Reading a nanobody interface with Spx

An isoleucine sits on a loop of our target, the regulatory protein Spx from Mycoplasmatota, with side chains of the starting nanobody clustered around it. All structures here are computed, and every effect on binding is a prediction from the modelled interface rather than a measurement.

Target sequence: MTNNQNSQTNNIVLFITASCIGCTRVRRFFREYNIQHKEINFYKTAIEEKYFNDILSLTENGVFDIISTRSKYLQNNKVNIDELTISQLITLVNEHPSILKRPIILQYDKSGIPKRLMVGYNSTDIRVFLREVADVKAYYLDEYWFDNESSPSSRKEDE

Starting binder: EVQLVESGGGVVQPGGSLRLSCAASGFTSSLYSEYWYRQAAGIERELIASILLSGNTRYADSVKGRFTISRDNSENTMYLQMNSLRAEDTGLYYCVKTFRLEGPPREFKSVWGQGTLVTVSS

In silico complex, binder last:
Amino acid sequence: MTNNQNSQTNNIVLFITASCIGCTRVRRFFREYNIQHKEINFYKTAIEEKYFNDILSLTENGVFDIISTRSKYLQNNKVNIDELTISQLITLVNEHPSILKRPIILQYDKSGIPKRLMVGYNSTDIRVFLREVADVKAYYLDEYWFDNESSPSSRKEDE
Amino acid sequence: EVQLVESGGGVVQPGGSLRLSCAASGFTSSLYSEYWYRQAAGIERELIASILLSGNTRYADSVKGRFTISRDNSENTMYLQMNSLRAEDTGLYYCVKTFRLEGPPREFKSVWGQGTLVTVSS
């Protein structure tokens, strides 16, 4: 049963924009494999503080894992990201979303604890989300070939 | 194996204070974010406080200004200082710690404590 008001899964949240090739590739992958998720276009909707905290809880290098230091805004204004509080960073991103890397995929476990973070599109790494689908497909014997490189139907769709 | 042990629960009068502790045993240095949850009878568990690897903290509205999460990384111990306790704070309090799993892709696993009971007597 999907959880939320938008009939999206409550486990996975995509942070995307409309004009992002990587975002399009993630959305297509999730649609093709029926991976339930919630989408947030962060140019249209401010990212809530809860999501920022959850994303940052899974970063290895803090804000540098999610902020594009090459963005025009940061270059032109000489902002020192190292010196910002989280509240200041949240405000900056919501006022200037161009500085946020995209896509960002945030996954929670069944208890609502942040479990997985993926920043940017990677055609190999994104397949970890098929494990969620594979639990549903465990009854169909194709489970053992999760990558399905030897399965004709899955190979046709992975390209 | 990582195990968590909560302590510091008990019975307290309204307006009183308690300090909860969450100690990890078998822990490695891959600890990340840490949380306190509480659960009253018949109600779903509620996230009440979190502390990120960076030290940044976050609180549920119901406890803001009254509860403080902190940790001592040298002791691998997390604390919840609870002040101005109210009847609605009665419940089982769980600590949760996350740690990074080895290998690709980037993934984390949560470990839960057994819970410590807090009763705010009327």
């Amino acid at each position: 049963m999907t959880n939320n008001q938008n009939s999206q899964t409550n486990n996975i949240v995509l942070f995307i924009t409309a004009s992002c090739i990587g975002c399009t590739r993630v959305r297509r992958f999730f649609r093709e494999y029926n991976i339930q998720h919630k989408e947030i276009n962060f140019y249209k909707t401010a990212i809530e503080e809860k999501y920022f905290n959850d994303i940052l809880s899974l970063t290895e290098n803090g804000v540098f894992d999610i902020i594009s230091t090459r963005s025009k805004y940061l270059q032109n204004n000489k902002v020192n990201i190292d010196e910002l509080t989280i509240s200041q960073l949240i405000t900056l991103v919501n006022e200037h979303p161009s500085i946020l890397k995209r896509p960002i995929i945030l996954q929670y476990d069944k208890s609502g604890i942040p479990k997985r973070l993926m920043v940017g599109y990677n055609s190999t790494d994104i397949r970890v989300f098929l494990r969620e689908v594979a639990d549903v497909k465990a009854y169909y014997l194709d489970e053992y070939w999760f990558d399905n490189e030897s399965s004709p139907s899955s190979r046709k769709e992975d390209e | 194996e990582v195990q968590l042990v909560e302590s510091g629960g008990g019975v307290v009068q309204p307006g009183g204070s308690l300090r909860l502790s969450c100690a990890a045993s078998g822990f490695t240095s891959s600890l990340y974010s840490e949380y306190w949850y509480r659960q009253a009878a018949g109600i779903e568990r509620e996230l009440i406080a979190s502390i990120l690897l960076s030290g940044n903290t976050r609180y549920a509205d119901s406890v803001k200004g009254r509860f403080t999460i902190s940790r001592d990384n040298s002791e691998n111990t997390m604390y919840l200082q609870m002040n101005s306790l109210r009847a609605e704070d009665t419940g089982l309090y769980y600590c949760v710690k996350t740690f990074r799993l080895e290998g690709p892709p980037r993934e984390f696993k949560s470990v839960w404590g057994q819970g410590t009971l807090v009763t705010v007597s009327s």

That isoleucine is target I113. Each round makes one or more replacements in the template, the best binder so far. Residues belong to the binder unless marked as the target's.

Should we expect F108Q, in CDR3, to leave binding intact or change it?

Prediction: Leave it about intact. F108 rests against target L58 and K115 and shares a backbone hydrogen bond with the latter. Glutamine only brushes this region, but the binder adopts a different pose, which may compensate. The template keeps F108.

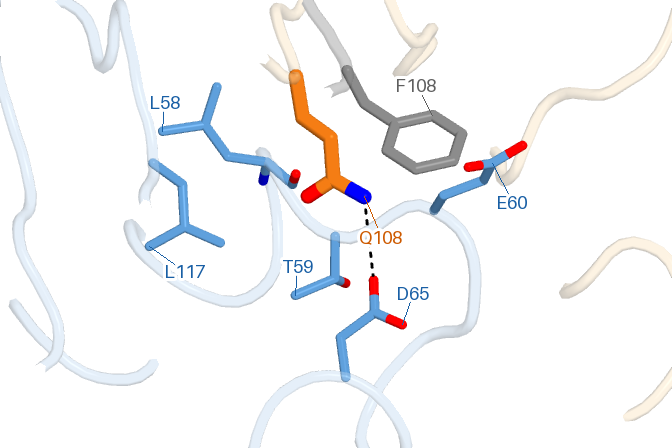
F108Q near target L58, E60 and L117, with the old binder overlaid on the new pose, the old side chain gray, the new orange and target residues blue. Only one of the repeated predictions is pictured each time, with dashes for its possible hydrogen bonds; some don't hold up in repeat predictions, and the text doesn't count them.

Does R106F, also in CDR3, reduce the binder's hold?

Prediction: No, the hold becomes firmer. Arginine forms a salt bridge with target E60. Phenylalanine instead lies against target L117, M118 and D125 and makes a backbone hydrogen bond with target L117. Docking along this strand probably outweighs losing both that bridge and the one from E107 to target K115. R106F joins the template.

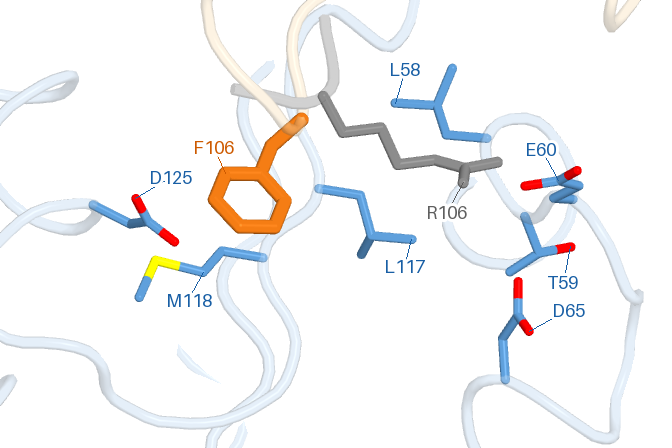
R106F with target E60, L117, M118 and D125.

How do L53Y in CDR2 and S110I in CDR3 together alter the interaction?

Prediction: It is greatly diminished. In the template, L53 touches target E60, while S110 hydrogen-bonds to target D109 and meets target I113. The variant has no reliable pose. Losing the serine hydroxyl could matter, but the replacements cannot be judged separately. Neither is kept.

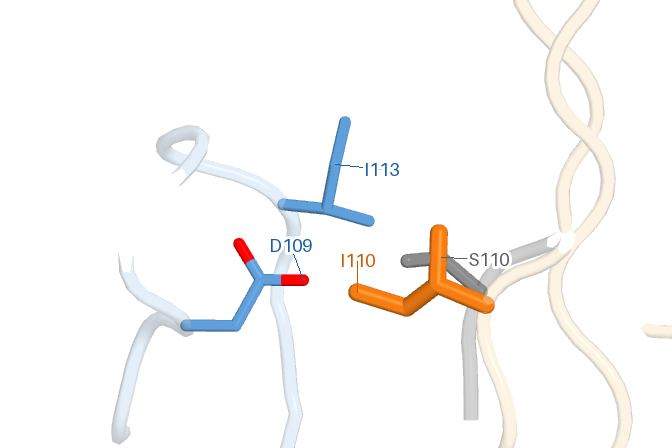
S110I overlaid on the earlier pose, beside target D109 and I113.

Should E107Y, in CDR3, be considered a downgrade from the template?

Prediction: Yes, a steep one. E107 forms salt bridges with target R116 and R131, and with tyrosine the binder cannot be placed confidently. A bulky, neutral ring is probably a poor partner for these positive charges. E107 stays.

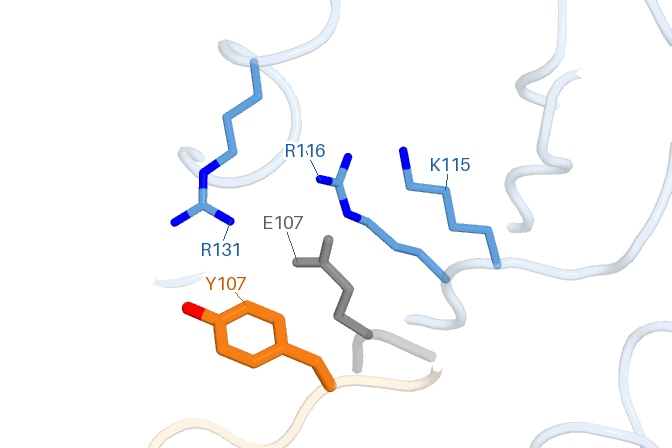
E107Y overlaid on the earlier pose, near target K115, R116 and R131.

Does the S110W variant hold onto the target as well as the template?

Prediction: No, far less well. Tryptophan removes the hydroxyl that bonds to target D109 and may be too large for the space beside target I113, though no dependable pose emerges to confirm this. S110 stays.

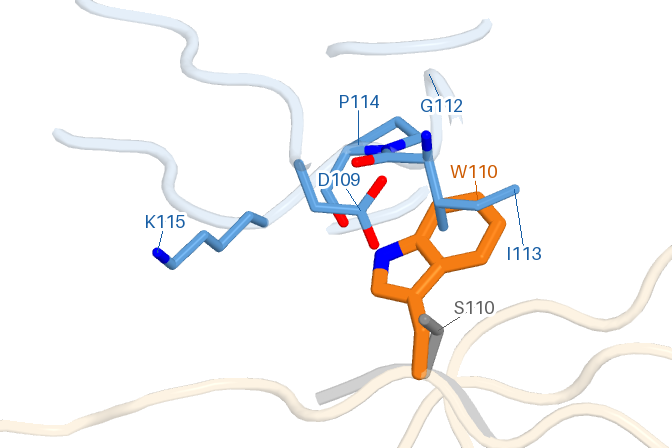
S110W overlaid on the earlier pose, beside target D109, I113 and P114.

Could Y32K in CDR1, paired with F106L in CDR3, cost the binder some grip?

Prediction: Yes, the grip loosens sharply. Y32 lies along target L58, T59 and E60, and F106 along target L117, M118 and D125. Without these rings, the binder's placement is uncertain. Either loss could be responsible, and both replacements are dropped.

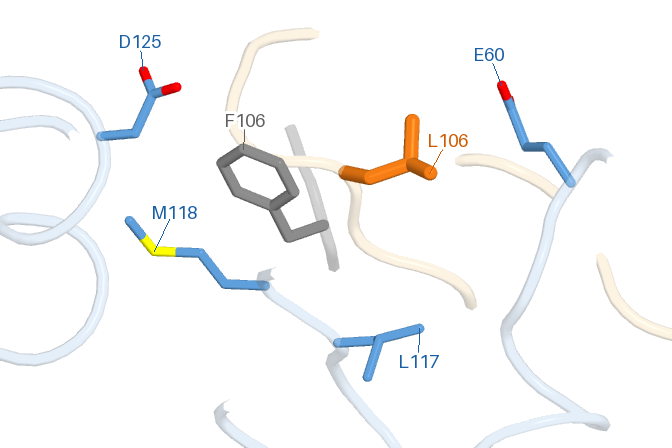
F106L with target L117, M118 and D125.

Should we expect F108E to preserve binding or change it?

Prediction: Change it, much for the worse. The ring against target L58 and K115 is gone, and no trustworthy pose remains. Since similarly sized glutamine is tolerated, albeit in an earlier template, the likely problem is a negative charge beside the target's nonpolar leucine. F108 stays.

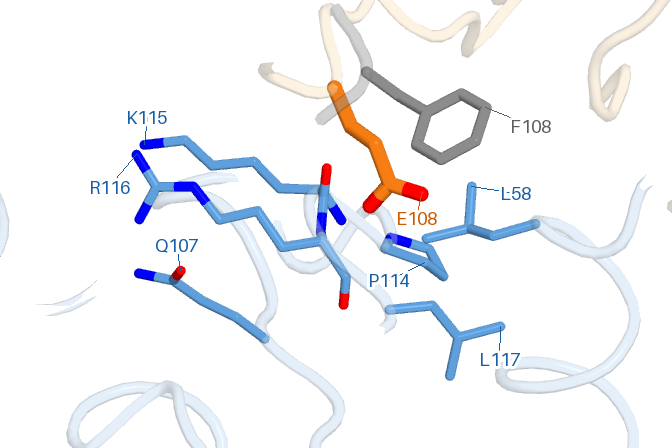
F108E overlaid on the earlier pose, near target L58, K115 and L117.

Do R58Y in CDR2 and P104S in CDR3 weaken the hold?

Prediction: No, they strengthen it. Y58 keeps arginine's contact with target E49 and N53, while K64 takes over the salt bridge to target E49. Position 104 goes from grazing target R131 to having no steady contact. Elsewhere, Y35 and S50 gain hydrogen bonds to target S57 and N53 respectively, and R100 loses its bridge to target E60. The new bonds may explain the gain, and both replacements are carried forward.

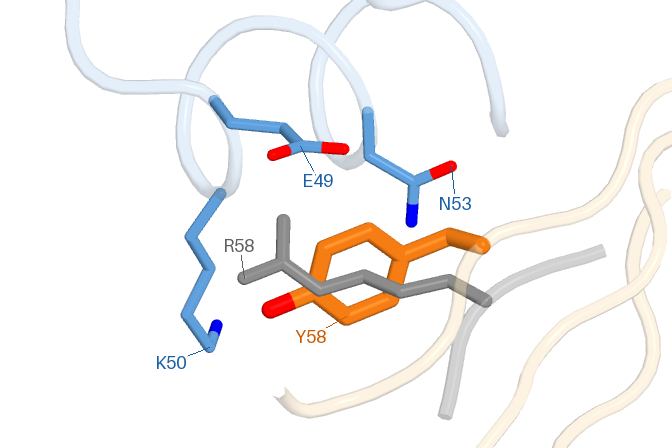
R58Y with target E49, K50 and N53.

What do S50T and L52T in CDR2, together with E107F, do to the interaction?

Prediction: They diminish it greatly. In the template, S50 bonds to target N53, L52 leans on target L56 and S57, and E107 pairs with target R116 and R131. The variant finds no convincing pose. As with E107Y, trading the acid for a ring may be enough, although the threonines could contribute. None is kept.

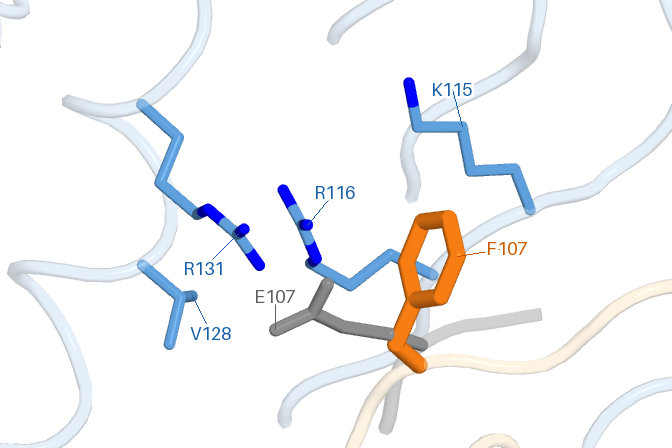
E107F with target R116, V128 and R131.

Is the combination of S50Y and L53K in CDR2 with T98V in CDR3 a downgrade?

Prediction: No, an upgrade. Y50 preserves the hydrogen bond to target N53 and adds packing against that residue and target I86. K53 forms a salt bridge with target E60, which leucine only skims in the template. Position 98 remains marginal. As the pose shifts, Y32 bonds to target E60, L52 reaches target I86 and Y37 leaves target I113. Added packing and charge pairing plausibly both help, and all three replacements enter the template.

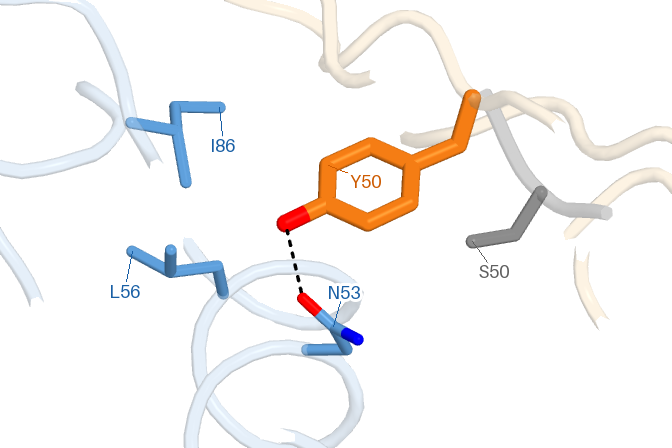
S50Y with target N53, L56 and I86.

Does a variant with Y32E and S110T hold on as well as before?

Prediction: No, much less well. Y32 covers target L58, T59 and E60, whereas glutamate brings a like charge close to target E60. Position 110 only grazes target I113 and P114 either way. The pose shifts, and hydrogen bonds from Y35 and Y50 to target S57 and N53 disappear. Repulsion is a reasonable suspect, though Y32E is not tested alone. The template stands.

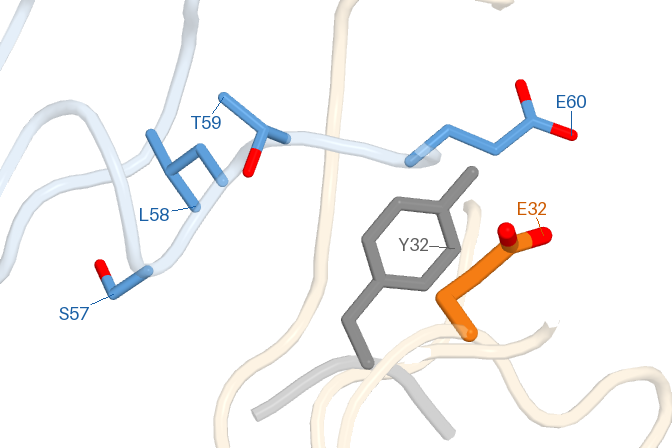
Y32E with target L58, T59 and E60.

Could F106Y loosen the binder's grip?

Prediction: No, the grip stays about the same. Tyrosine retains the backbone bond to target L117 and the packing against target M118 and D125, and adds a hydrogen bond to that aspartate. The new bond may merely repay the cost of shedding water. The template keeps F106.

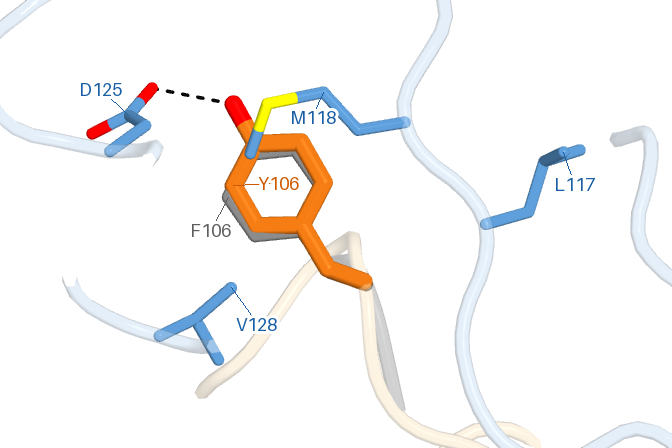
F106Y with target L117, M118, D125 and V128.

Should we expect N56D in CDR2 and E107D in CDR3 to change binding?

Prediction: Yes, for the better. Position 56 touches target I86 before and after. The shorter D107 keeps the salt bridge to target R116, but loses its packing there and the bridge to target R131. The pose shifts, and these contacts do not explain the improvement. Both replacements are kept.

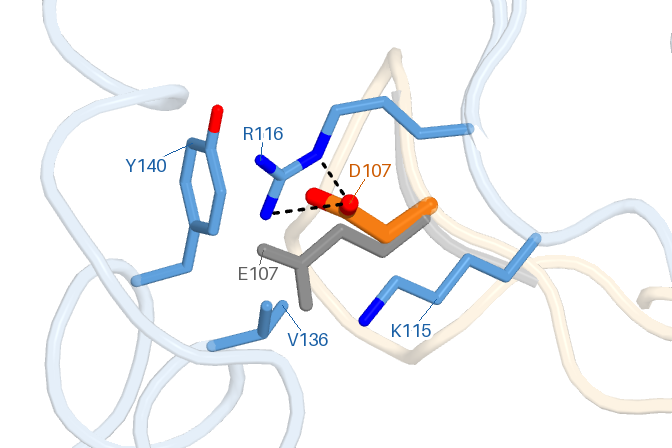
E107D near target K115 and R116, with the old binder overlaid on the new pose.

Does Y35Q, in CDR1, reduce how well the binder holds on?

Prediction: No, the hold becomes firmer. Tyrosine presses against target S57 and hydrogen-bonds to it, while glutamine hardly reaches it. Meanwhile, Y58 gains packing against target N53. The smaller side chain may let its neighbours settle, but the local contacts offer no clear reason. Y35Q joins the template.

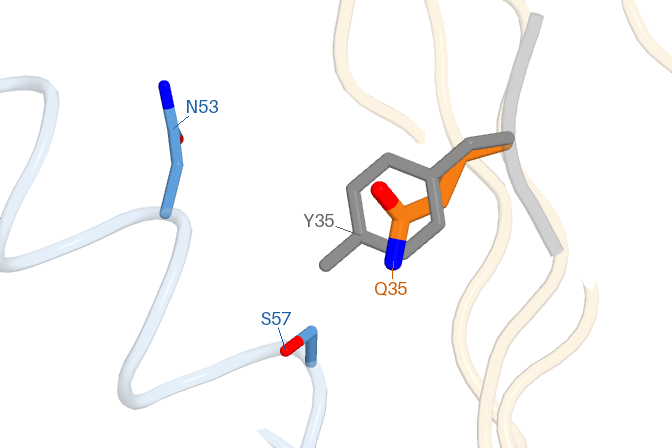
Y35Q with target N53 and S57.

How do Y32L and F106K together alter the interaction?

Prediction: It is severely diminished. The binder gives up one ring against target L58, T59 and E60 and another against target M118, D125 and V128, and it cannot be positioned reliably. Lost aromatic packing is a plausible cause, with each replacement's share unknown. Neither is kept.

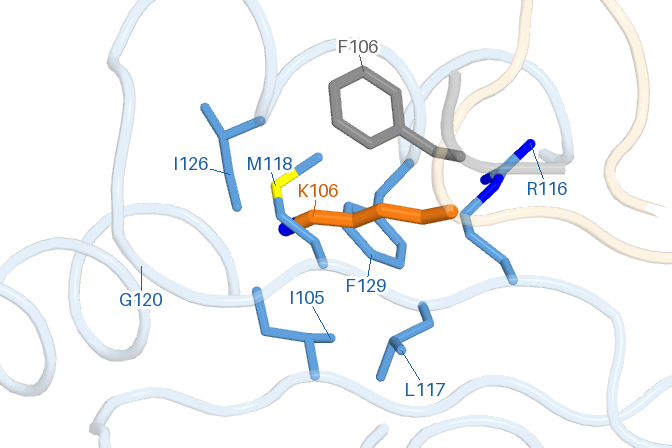
F106K overlaid on the earlier pose, near target R116, L117 and M118.

The best design overall comes from the Y35Q round and also carries S50Y, L53K, N56D, R58Y, T98V, P104S, R106F and E107D. Its predicted binding is far better than that of the starting binder, and its interface is modelled with confidence.

Final binder: EVQLVESGGGVVQPGGSLRLSCAASGFTSSLYSEQWYRQAAGIERELIAYILKSGDTYYADSVKGRFTISRDNSENTMYLQMNSLRAEDTGLYYCVKVFRLEGSPFDFKSVWGQGTLVTVSS

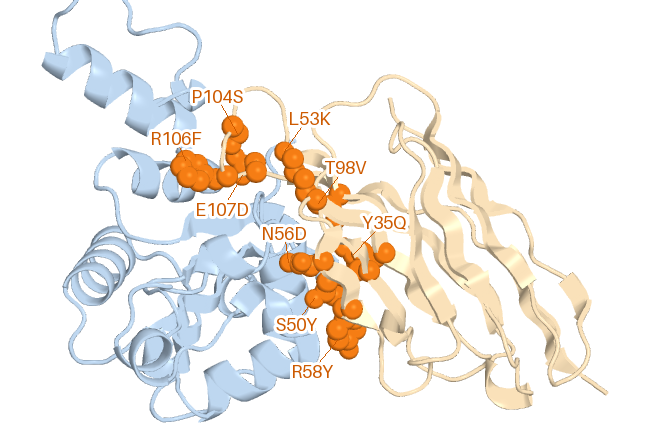
The final complex, with the target pale blue, the binder pale orange and side chains that differ from the start as orange spheres.

What does this target want from a binder? Along the target strand from K115 to M118, the predictions favor an aromatic ring at binder position 106, an acid at 107 facing target R116, and an uncharged residue at 108, with F106 and F108 supplying backbone hydrogen bonds. Around target E60, the favored design places the ring of Y32 and the positive charge of K53, while S33 bonds to the backbone of target S57. Y50 and Y58 offer packing and hydrogen bonds to the helical patch of target E49, N53 and I86, supported by nonpolar L52. Framework W112 covers target I113.

The predictions argue against a ring at 107, an acid at 108 and a bulky replacement for serine at 110. On the weaker evidence of combined replacements, they also discourage a negative charge beside target E60 and giving up the rings at 32 and 106.